# Antibody mutations against transmembrane protein 254

The target is transmembrane protein 254 from Ostreidae.

Target sequence (residues unprefixed): MADANYFRFVNVGWAILISTGLAVLAWSYHDPEGIPWIFGPLGQLGTFLGKTYPKVIKNIYYGTIVIHVLEALYSIKVCSDKGLSSSATGKWFLQTFVFGFASFLQLNKAKKVKLT

Starting Fv (heavy chain H:, light chain L:, each numbered sequentially): VH: QVQLLESGGKLVKPGGSLRLSCAASGFTVSEHHMIWIRQAPGKGLEWISYITANGAKKIYADSLMGRFTISRDNAKNSLYLQMNSLRTEDTAVYYCARAGYSPEDEYNGEKVYTHWGQGTLVTVSS VL: DIVMTQSPLSLPVTPGEPASISCRSSQSLVDEDDETYLEWYLQKPGQSPQLLIYLASKRASGVPDRFSGSGSGTDFTLKISRVEAEDAGVYYCMQTFDEKLTFGGGTKVEIK

Computed backbone of the complex, before any changes:
């Protein structure tokens, strides 16, 4: 039986990777010249793509938002199927909106209510 | 402080109906799975029913043959058990309980352990 | 339904000595994530049951460390390293693996 208040943070490695990617993408779309040097080659790629292929970056930016929204909405269904409280569902929704599939790696570990 | 207080247990004739109440304090009833358990005099524990925190599933022991219904009222922070077509073998102390959870979720707040109420006695006799 | 079988039915114990209670399930209580869904309860005379052990081996808050749970699969044991007078009562195992919860028949621990 799943715990009603089950919640786990995303793996820290995934959290760092996804946050870095999202930050570079957002800068590449909004201000490609302003990407901090600390991002290294990834930042340089973001600057190049944002300056040279702004339409492609725009499509990726909005596509990412749409995918994360859809994933967050789906997480509500997954939490409902597992019998989780509204409090836990809210936490999963927010985390899944930010981290997408990485959040599901933890959510899917929660036990389903079995049909036996 | 978590507390569960059952009420409504009394003497009822066979074939009658009775509604048990469970008033919860110190926690929000809709944030937990809630359970009914009974114990016939001098006998062991028997699970009756539970309701998931989101209210989406209500599960019953097969031995009840559809005669009991679990419900809750979130505004009153209370759990209920409607018992119909009562039989003498339904004579028992009825407990409500809040299901516990794994401490792996300590980041989500205070630890939550299974907690039982005091029980209410239902006697079914002619 | 998952049948839970406890032994012994009655266990007289001298204070200060160890006690061991067995519980057996009709099917495995271990899931695909290696979690074991077994709980142990103590019902002291005139009281409602109280949780001692969850997930087969983890002590609930406030439970003395003289209580320990072990086992996996279908065979489970609750051990009390040094029985005290306050430990008298009926001990129950319960499985939470299936959504239709079931209890063992109980083991009455009596102080000699």
């Amino acid at each position: 039986m799943a715990d009603a208040n089950y919640f786990r943070f995303v793996n820290v490695g995934w959290a760092i990777l996804i946050s870095t990617g999202l930050a570079v993408l957002a800068w590449s779309y909004h201000d490609p010249e302003g990407i901090p040097w600390i991002f290294g080659p990834l930042g340089q790629l973001g600057t190049f793509l944002g300056k040279t292929y702004p339409k492609v970056i725009k499509n990726i930016y909005y596509g990412t938002i749409v995918i994360h929204v859809l994933e967050a909405l789906y997480s509500i269904k997954v939490c409902s199927d597992k019998g989780l409280s509204s409090s836990a569902t809210g936490k999963w929704f927010l985390q899944t909106f930010v981290f997408g599939f990485a959040s599901f790696l933890q959510l899917n570990k929660a036990k389903k209510v079995k049909l036996t | 402080q978590v507390q569960l207080l059952e009420s409504g247990g009394k003497l009822v004739k066979p074939g009658g109906s009775l509604r048990l109440s469970c008033a919860a304090s110190g926690f929000t009833v809709s944030e937990h799975h809630m359970i009914w358990i009974r114990q016939a005099p001098g006998k062991g524990l028997e699970w009756i029913s539970y309701i998931t925190a989101n209210g989406a599933k209500k599960i019953y022991a097969d031995s009840l043959m559809g005669r009991f219904t679990i419900s809750r009222d979130n505004a009153k922070n209370s759990l209920y058990l409607q018992m119909n077509s009562l039989r003498t073998e339904d004579t028992a102390v009825y407990y409500c309980a809040r299901a516990g959870y794994s401490p792996e979720d300590e980041y989500n707040g205070e630890k939550v352990y299974t907690h039982w109420g005091q029980g209410t006695l239902v006697t079914v006799s002619s | 339904d998952i049948v839970m079988t406890q032994s012994p039915l009655s266990l007289p114990v001298t204070p200060g000595e160890p006690a061991s209670i067995s519980c057996r399930s009709s099917q495995s209580l271990v899931d695909e994530d290696d979690e074991t869904y077994l709980e142990w309860y103590l019902q002291k005379p005139g009281q409602s049951p109280q949780l001692l052990i969850y997930l087969a081996s983890k002590r609930a808050s406030g439970v003395p460390d003289r209580f320990s749970g072990s086992g996996s699969g279908t065979d489970f044991t609750l051990k009390i390293s040094r029985v005290e007078a306050e430990d008298a009562g009926v001990y129950y195992c319960m499985q939470t693996f299936d959504e239709k919860l079931t209890f063992g028949g109980g083991t009455k621990v009596e102080i000699k």

All structures and binding effects described here are predicted, not measured.

## L:Y37I+L:F97L

L:Tyr37 in CDR-L1 grazes target Lys111, while L:Phe97 in CDR-L3 grazes Met1 and Lys114. How does trading both rings for aliphatic side chains alter the interaction?

Predicted binding is essentially unaltered, so the starting design remains the baseline. The pose shifts, L:Ile37 has no lasting contact, and L:Leu97 only brushes Met1. Neither ring seems to contribute much here.

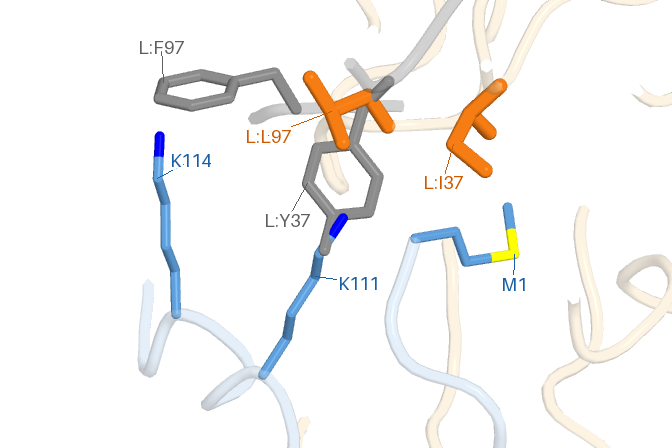
L:F97L and L:Y37I with Met1, Lys111 and Lys114, showing old side chains in gray, new ones in orange and target residues in blue. Throughout, dashed lines are the polar contacts of just the one model drawn; the text goes by what most predictions agree on, which may be fewer bonds.

## H:K57N+L:D33Y+L:F97Y

H:Lys57 in CDR-H2 rests against Val113 and hydrogen-bonds to its backbone. L:Asp33 skims Lys109, and L:Phe97 skims Met1 and Lys114. Is this mutant stronger or weaker?

Neither: it is predicted to be on par with the baseline, which stays. H:Asn57 packs against Leu115, L:Tyr97 makes a backbone hydrogen bond with Met1, and salt bridges form to Lys111 and Lys114. Lost hydrogen bonds to the Val113 and Lys114 backbone may offset these gains.

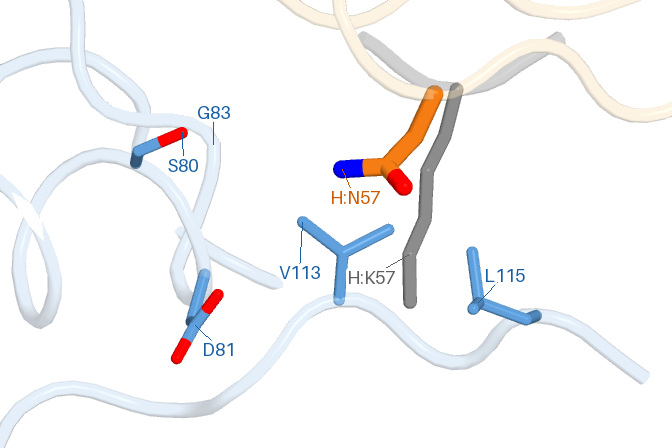
H:K57N with target Asp81, Val113 and Leu115.

## H:H33R+H:D105V+L:F97M

H:His33 in CDR-H1 bonds to the Ala2 backbone and lies against Ala4 and Gly83. H:Asp105 in CDR-H3 contacts Tyr6 and the Phe7 backbone, close to the like-charged Asp3. L:Phe97 is peripheral. Should we expect a boost?

No, expect a decline, and the baseline stands. The complex cannot be modelled confidently. Perhaps arginine is too long for the histidine's site, outweighing any relief of charge repulsion.

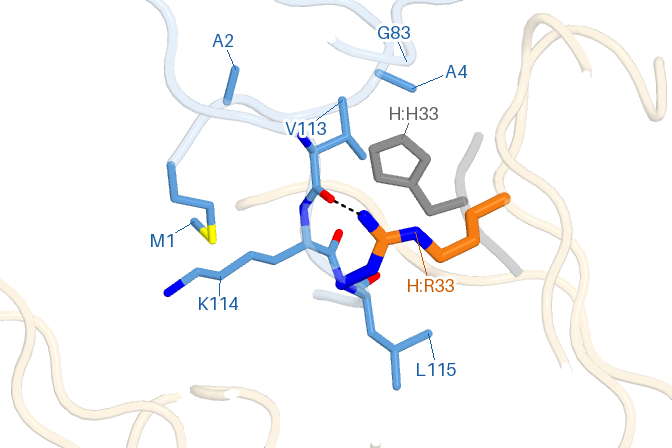
H:H33R with target Ala2, Ala4 and Gly83.

## H:A53M+L:F97L

H:Ala53 in CDR-H2 sits against Ser85, and L:Phe97 lightly touches Met1 and Lys114. Is this pair deleterious?

Yes, severely so in the prediction, and it is dropped. No reliable pose emerges. Since L:F97L was tolerated in another combination, suspicion falls on methionine crowding the loop around Ser85.

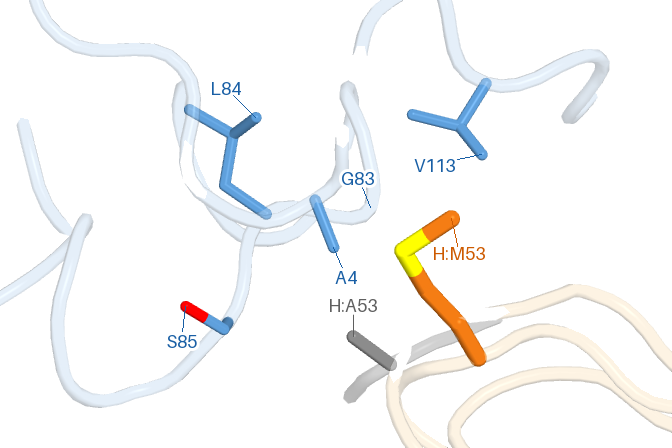
H:A53M with target Gly83, Leu84 and Ser85.

## H:E31M+H:A53G+H:N108R

H:Glu31 in CDR-H1 hydrogen-bonds to Ser85, H:Ala53 packs against that same serine, and H:Asn108 has no persistent contact. What happens to the interaction?

It is predicted to diminish, so the baseline is retained. The pose is uncertain, but removing both a carboxylate and a methyl group plausibly loosens the hold on Ser85.

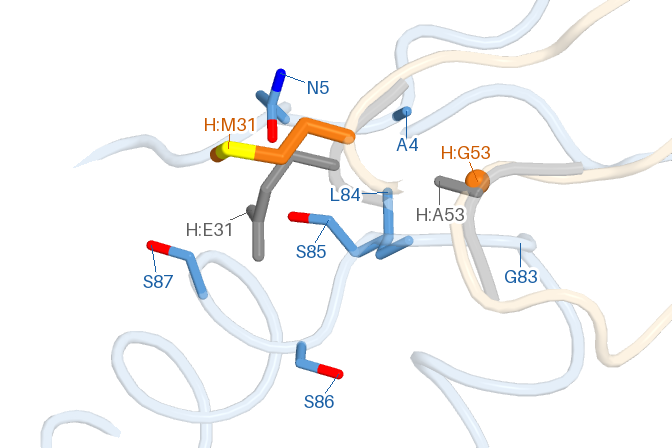
H:E31M and H:A53G with target Ser85, Ser86 and Ser87.

## H:Y50S+L:D98N+L:K100Y

H:Tyr50 in CDR-H2 leans on Met1, while L:Asp98 and L:Lys100 in CDR-L3 just reach Thr116. Stronger or weaker?

Weaker, by prediction, and the mutant is set aside. Without a trustworthy pose we can only infer why: serine gives up a broad packing surface, and asparagine removes a negative charge near the target's lysine-rich tail.

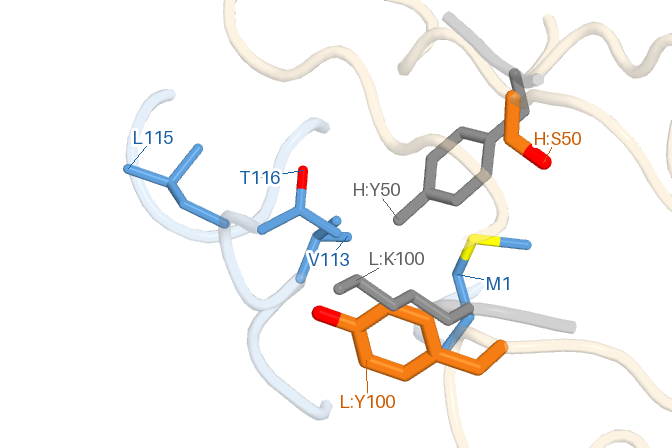
L:K100Y and H:Y50S with target Met1, Val113 and Thr116.

## H:Y50F+H:Y107A+H:K111A

H:Tyr50 contacts Met1, whereas H:Tyr107 and H:Lys111 in CDR-H3 have no steady target partner. Should we expect these mutations to boost binding?

Yes, a large boost is predicted, and all three enter the baseline. H:Phe50 packs against Val113. H:Glu31 gains contacts with Ser87 and H:His33 bonds to the Ala4 backbone, although L:Glu99 loses its bond to Lys114. A ring without a hydroxyl may suit the nonpolar valine, but the alanines, which make no steady contact, could also help by reshaping CDR-H3.

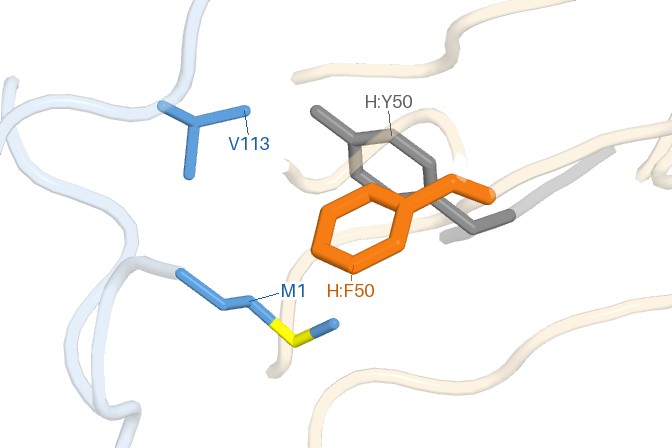
H:Y50F with target Met1 and Val113.

## H:H32A+H:F50M+H:T52N

H:His32 brushes Ala4 and Asn5, H:Phe50 meets Val113, and H:Thr52 packs against Gly83 and Val113. Is replacing them deleterious?

Yes, predicted binding falls sharply, and the baseline holds. No convincing complex is found. Flexible methionine and polar asparagine may cradle Val113 less well than a ring and a branched side chain.

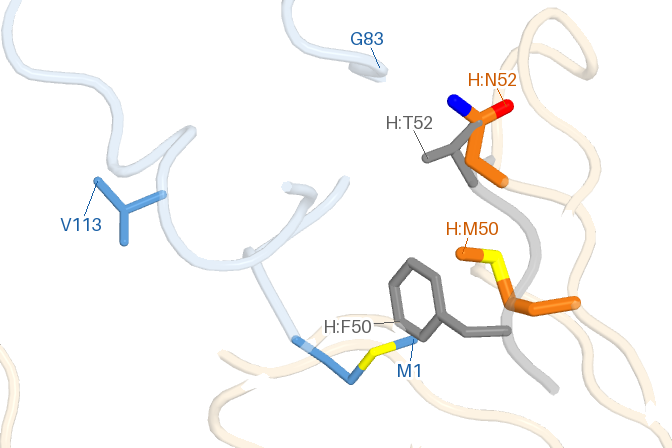
H:T52N and H:F50M with target Met1, Gly83 and Val113.

## H:K57I+L:A60F

In the current baseline, H:Lys57 bonds to the Asp81 backbone and lies along Val113 and Leu115. L:Ala60 in CDR-L2 has no regular contact. How is the interaction altered?

It is predicted to be enhanced, and both mutations are carried forward. H:Ile57 packs against Val113, which H:Thr52 releases, and L:Glu99 regains its bond to the Lys114 backbone. A branched hydrocarbon probably suits the valine better than lysine does. L:Phe60 makes no steady contact, though an indirect contribution remains possible.

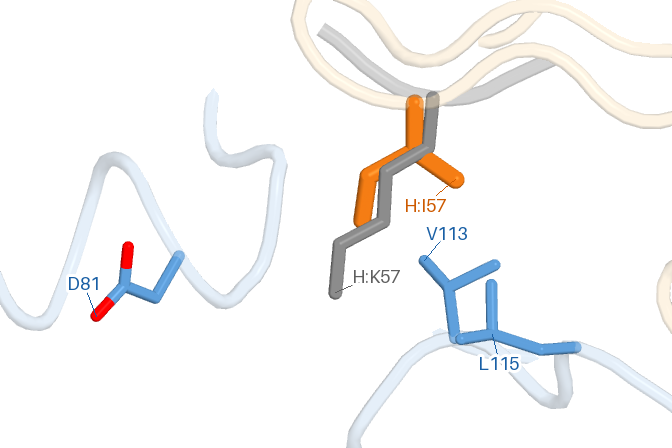
H:K57I with target Asp81, Val113 and Leu115.

## H:S102Y+L:D31L+L:F97I

H:Ser102 grazes Asp3, L:Asp31 grazes Lys111, and L:Phe97 now shares a backbone hydrogen bond with Met1. Is this mutant stronger or weaker?

Much weaker in the model, so it is discarded. The pose moves, H:Tyr102 finds no partner, and L:Leu31 and L:Ile97 merely skim Lys114. The Met1 bond disappears, as do contacts from H:Glu31 to Ser85, Ser86 and Ser87. Losses at both sites probably outweigh the new packing on Met1.

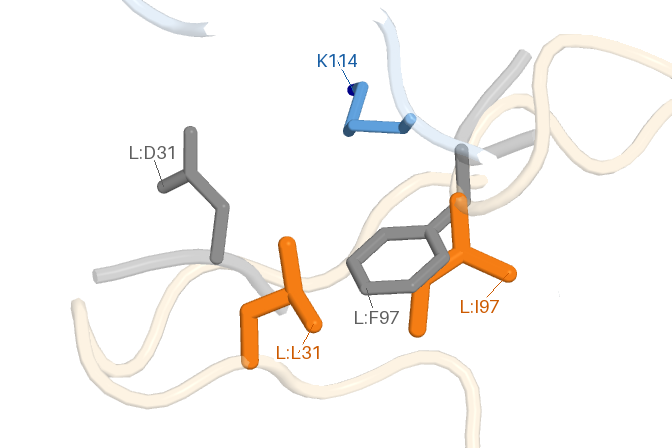
L:D31L and L:F97I with target Lys114, the old binder overlaid on the new pose.

## H:E110V+L:E35D+L:F97Y

Neither H:Glu110 nor L:Glu35 touches the target consistently, while L:Phe97 bonds to the Met1 backbone. Should we expect a boost?

No, expect little change, and the baseline stays. In a shifted pose, H:Val110 packs against Lys111, L:Asp35 forms a salt bridge with it, and L:Tyr97 moves onto Lys114. However, the Met1 bond, a bond to Asn5 and the L:Asp98 bridge to Lys114 are lost. The exchange appears to be even.

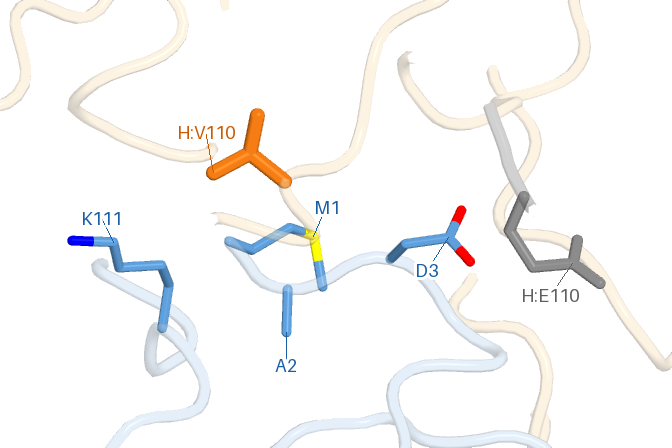
H:E110V with target Met1, Asp3 and Lys111, the old binder overlaid on the new pose.

## H:A53F+L:D31Y

H:Ala53 rests on Ser85, and L:Asp31 lightly contacts Lys111. Is putting rings at both positions deleterious?

Yes, according to the prediction, and neither is kept. Yet both add contacts: H:Phe53 spreads over Ala4 and Gly83 through Ser85, while L:Tyr31 packs against Lys111 and bonds to the Lys109 backbone. Meanwhile, H:Glu31 loses its bond to Ser86, and H:His33 its bond to Ala2. The added bulk may disturb neighboring polar contacts.

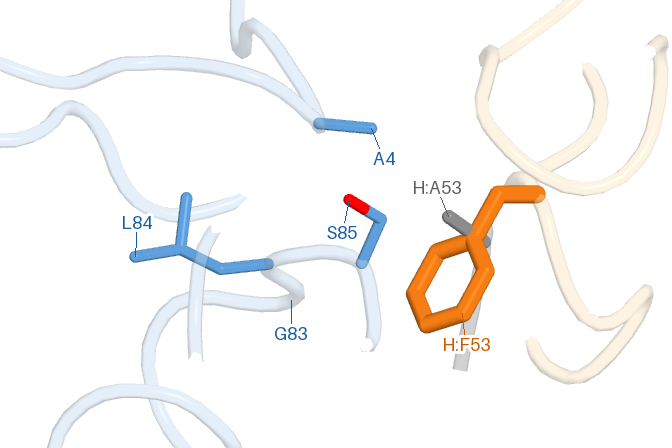
H:A53F with target Ala4, Gly83, Leu84 and Ser85.

## H:E31Y+H:S102Q+L:D98Y

H:Glu31 hydrogen-bonds to Asn5 and all three serines from Ser85 to Ser87. H:Ser102 brushes Asp3, and L:Asp98 forms a salt bridge with Lys114. How does the interaction respond?

It is predicted to diminish greatly, leaving the baseline in place. The pose shifts, H:Tyr31 keeps only its backbone bond to Asn5, and H:Gln102 loses touch. L:Tyr98 packs against Lys114 and Thr116 but cannot pair charges. Removing two well-placed carboxylates is a likely cause.

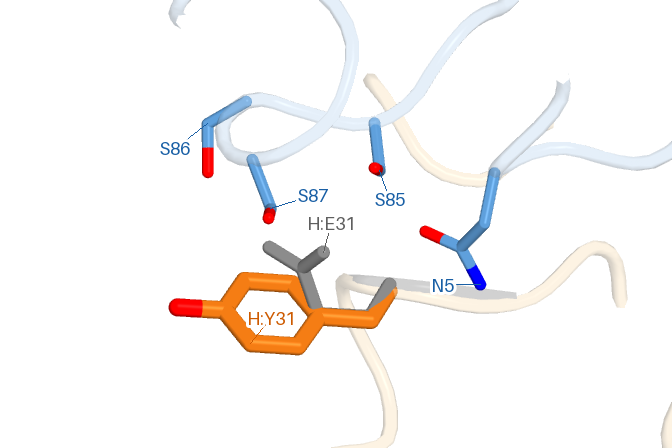
H:E31Y with target Asn5, Ser85, Ser86 and Ser87.

## H:E31D+H:A56K+H:E104Y

H:Glu31 engages Asn5 and the three serines, H:Ala56 in CDR-H2 just reaches Ser80, and H:Glu104 in CDR-H3 forms a salt bridge with Arg8. Stronger or weaker?

Stronger, by prediction, and all three join the baseline. H:Lys56 packs against Ser80 and hydrogen-bonds to it, while H:Tyr104 lies against Arg8, as aromatic rings often do. H:Asp31 only grazes its neighbors, so the serine bonds appear dispensable here. The new contacts may compensate, but no mutation is tested alone.

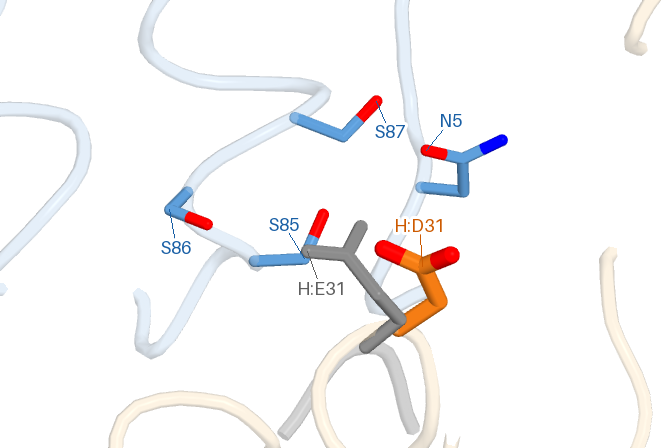
H:E31D with target Asn5, Ser85, Ser86 and Ser87.

## L:F97Y+L:D98L+L:E99D

L:Phe97 bonds to the Met1 backbone, and L:Asp98 pairs with Lys114. L:Glu99 packs against Met1 and Val113 and bonds to the backbones of Ala2 and Lys114. Should we expect a boost?

No, expect a decline, so the baseline is unchanged. L:Tyr97 and L:Asp99 preserve the old contacts, and L:Leu98 packs along Lys114 through Thr116. That packing apparently cannot repay the lost salt bridge and the lost bond from H:His33 to Ala2.

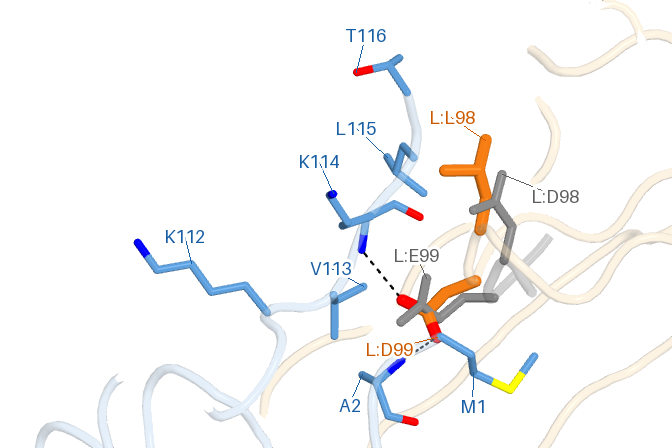
L:E99D and L:D98L with target Met1, Ala2, Lys114 and Thr116.

## What the target wants

The best design combines H:E31D+H:Y50F+H:A56K+H:K57I+H:E104Y+H:Y107A+H:K111A+L:A60F. It is predicted to bind far better than the starting Fv, with a confidently modelled interface.

Its sequence: VH: QVQLLESGGKLVKPGGSLRLSCAASGFTVSDHHMIWIRQAPGKGLEWISFITANGKIKIYADSLMGRFTISRDNAKNSLYLQMNSLRTEDTAVYYCARAGYSPYDEANGEAVYTHWGQGTLVTVSS VL: DIVMTQSPLSLPVTPGEPASISCRSSQSLVDEDDETYLEWYLQKPGQSPQLLIYLASKRFSGVPDRFSGSGSGTDFTLKISRVEAEDAGVYYCMQTFDEKLTFGGGTKVEIK

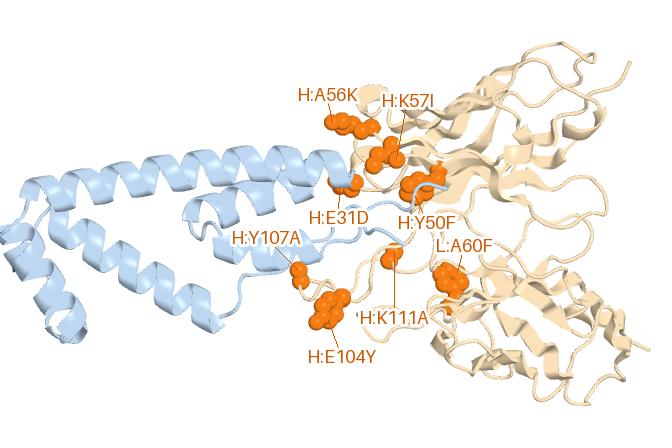
The final complex, with the target in pale blue, the binder in pale orange and side chains that differ from the start as orange spheres.

The predictions favor nonpolar packing on Val113, supplied by aromatic H:Phe50 and branched H:Ile57. Around Ser80 to Ser85, they favor compact H:Thr52 and H:Ala53, with H:Asn54 and H:Lys56 as hydrogen-bond donors. The target's N-terminal segment takes hydrogen bonds from H:His33, L:Glu99 and the backbones of H:Ser102 and L:Phe97, while the rings of H:Tyr101 and H:Tyr104 pack against it. Its basic tail suits acids, with L:Asp31 at Lys111 and L:Asp98 at Lys114.

Because mutations came in groups, individual preferences remain inferences. Still, predicted binding falls in every mutant that replaces H:Ala53, removes the ring from H:Phe50 or its tyrosine predecessor, or neutralizes H:Glu31, L:Asp31 or L:Asp98. The predictions therefore favor keeping those features and avoiding bulk that adds contacts at their expense.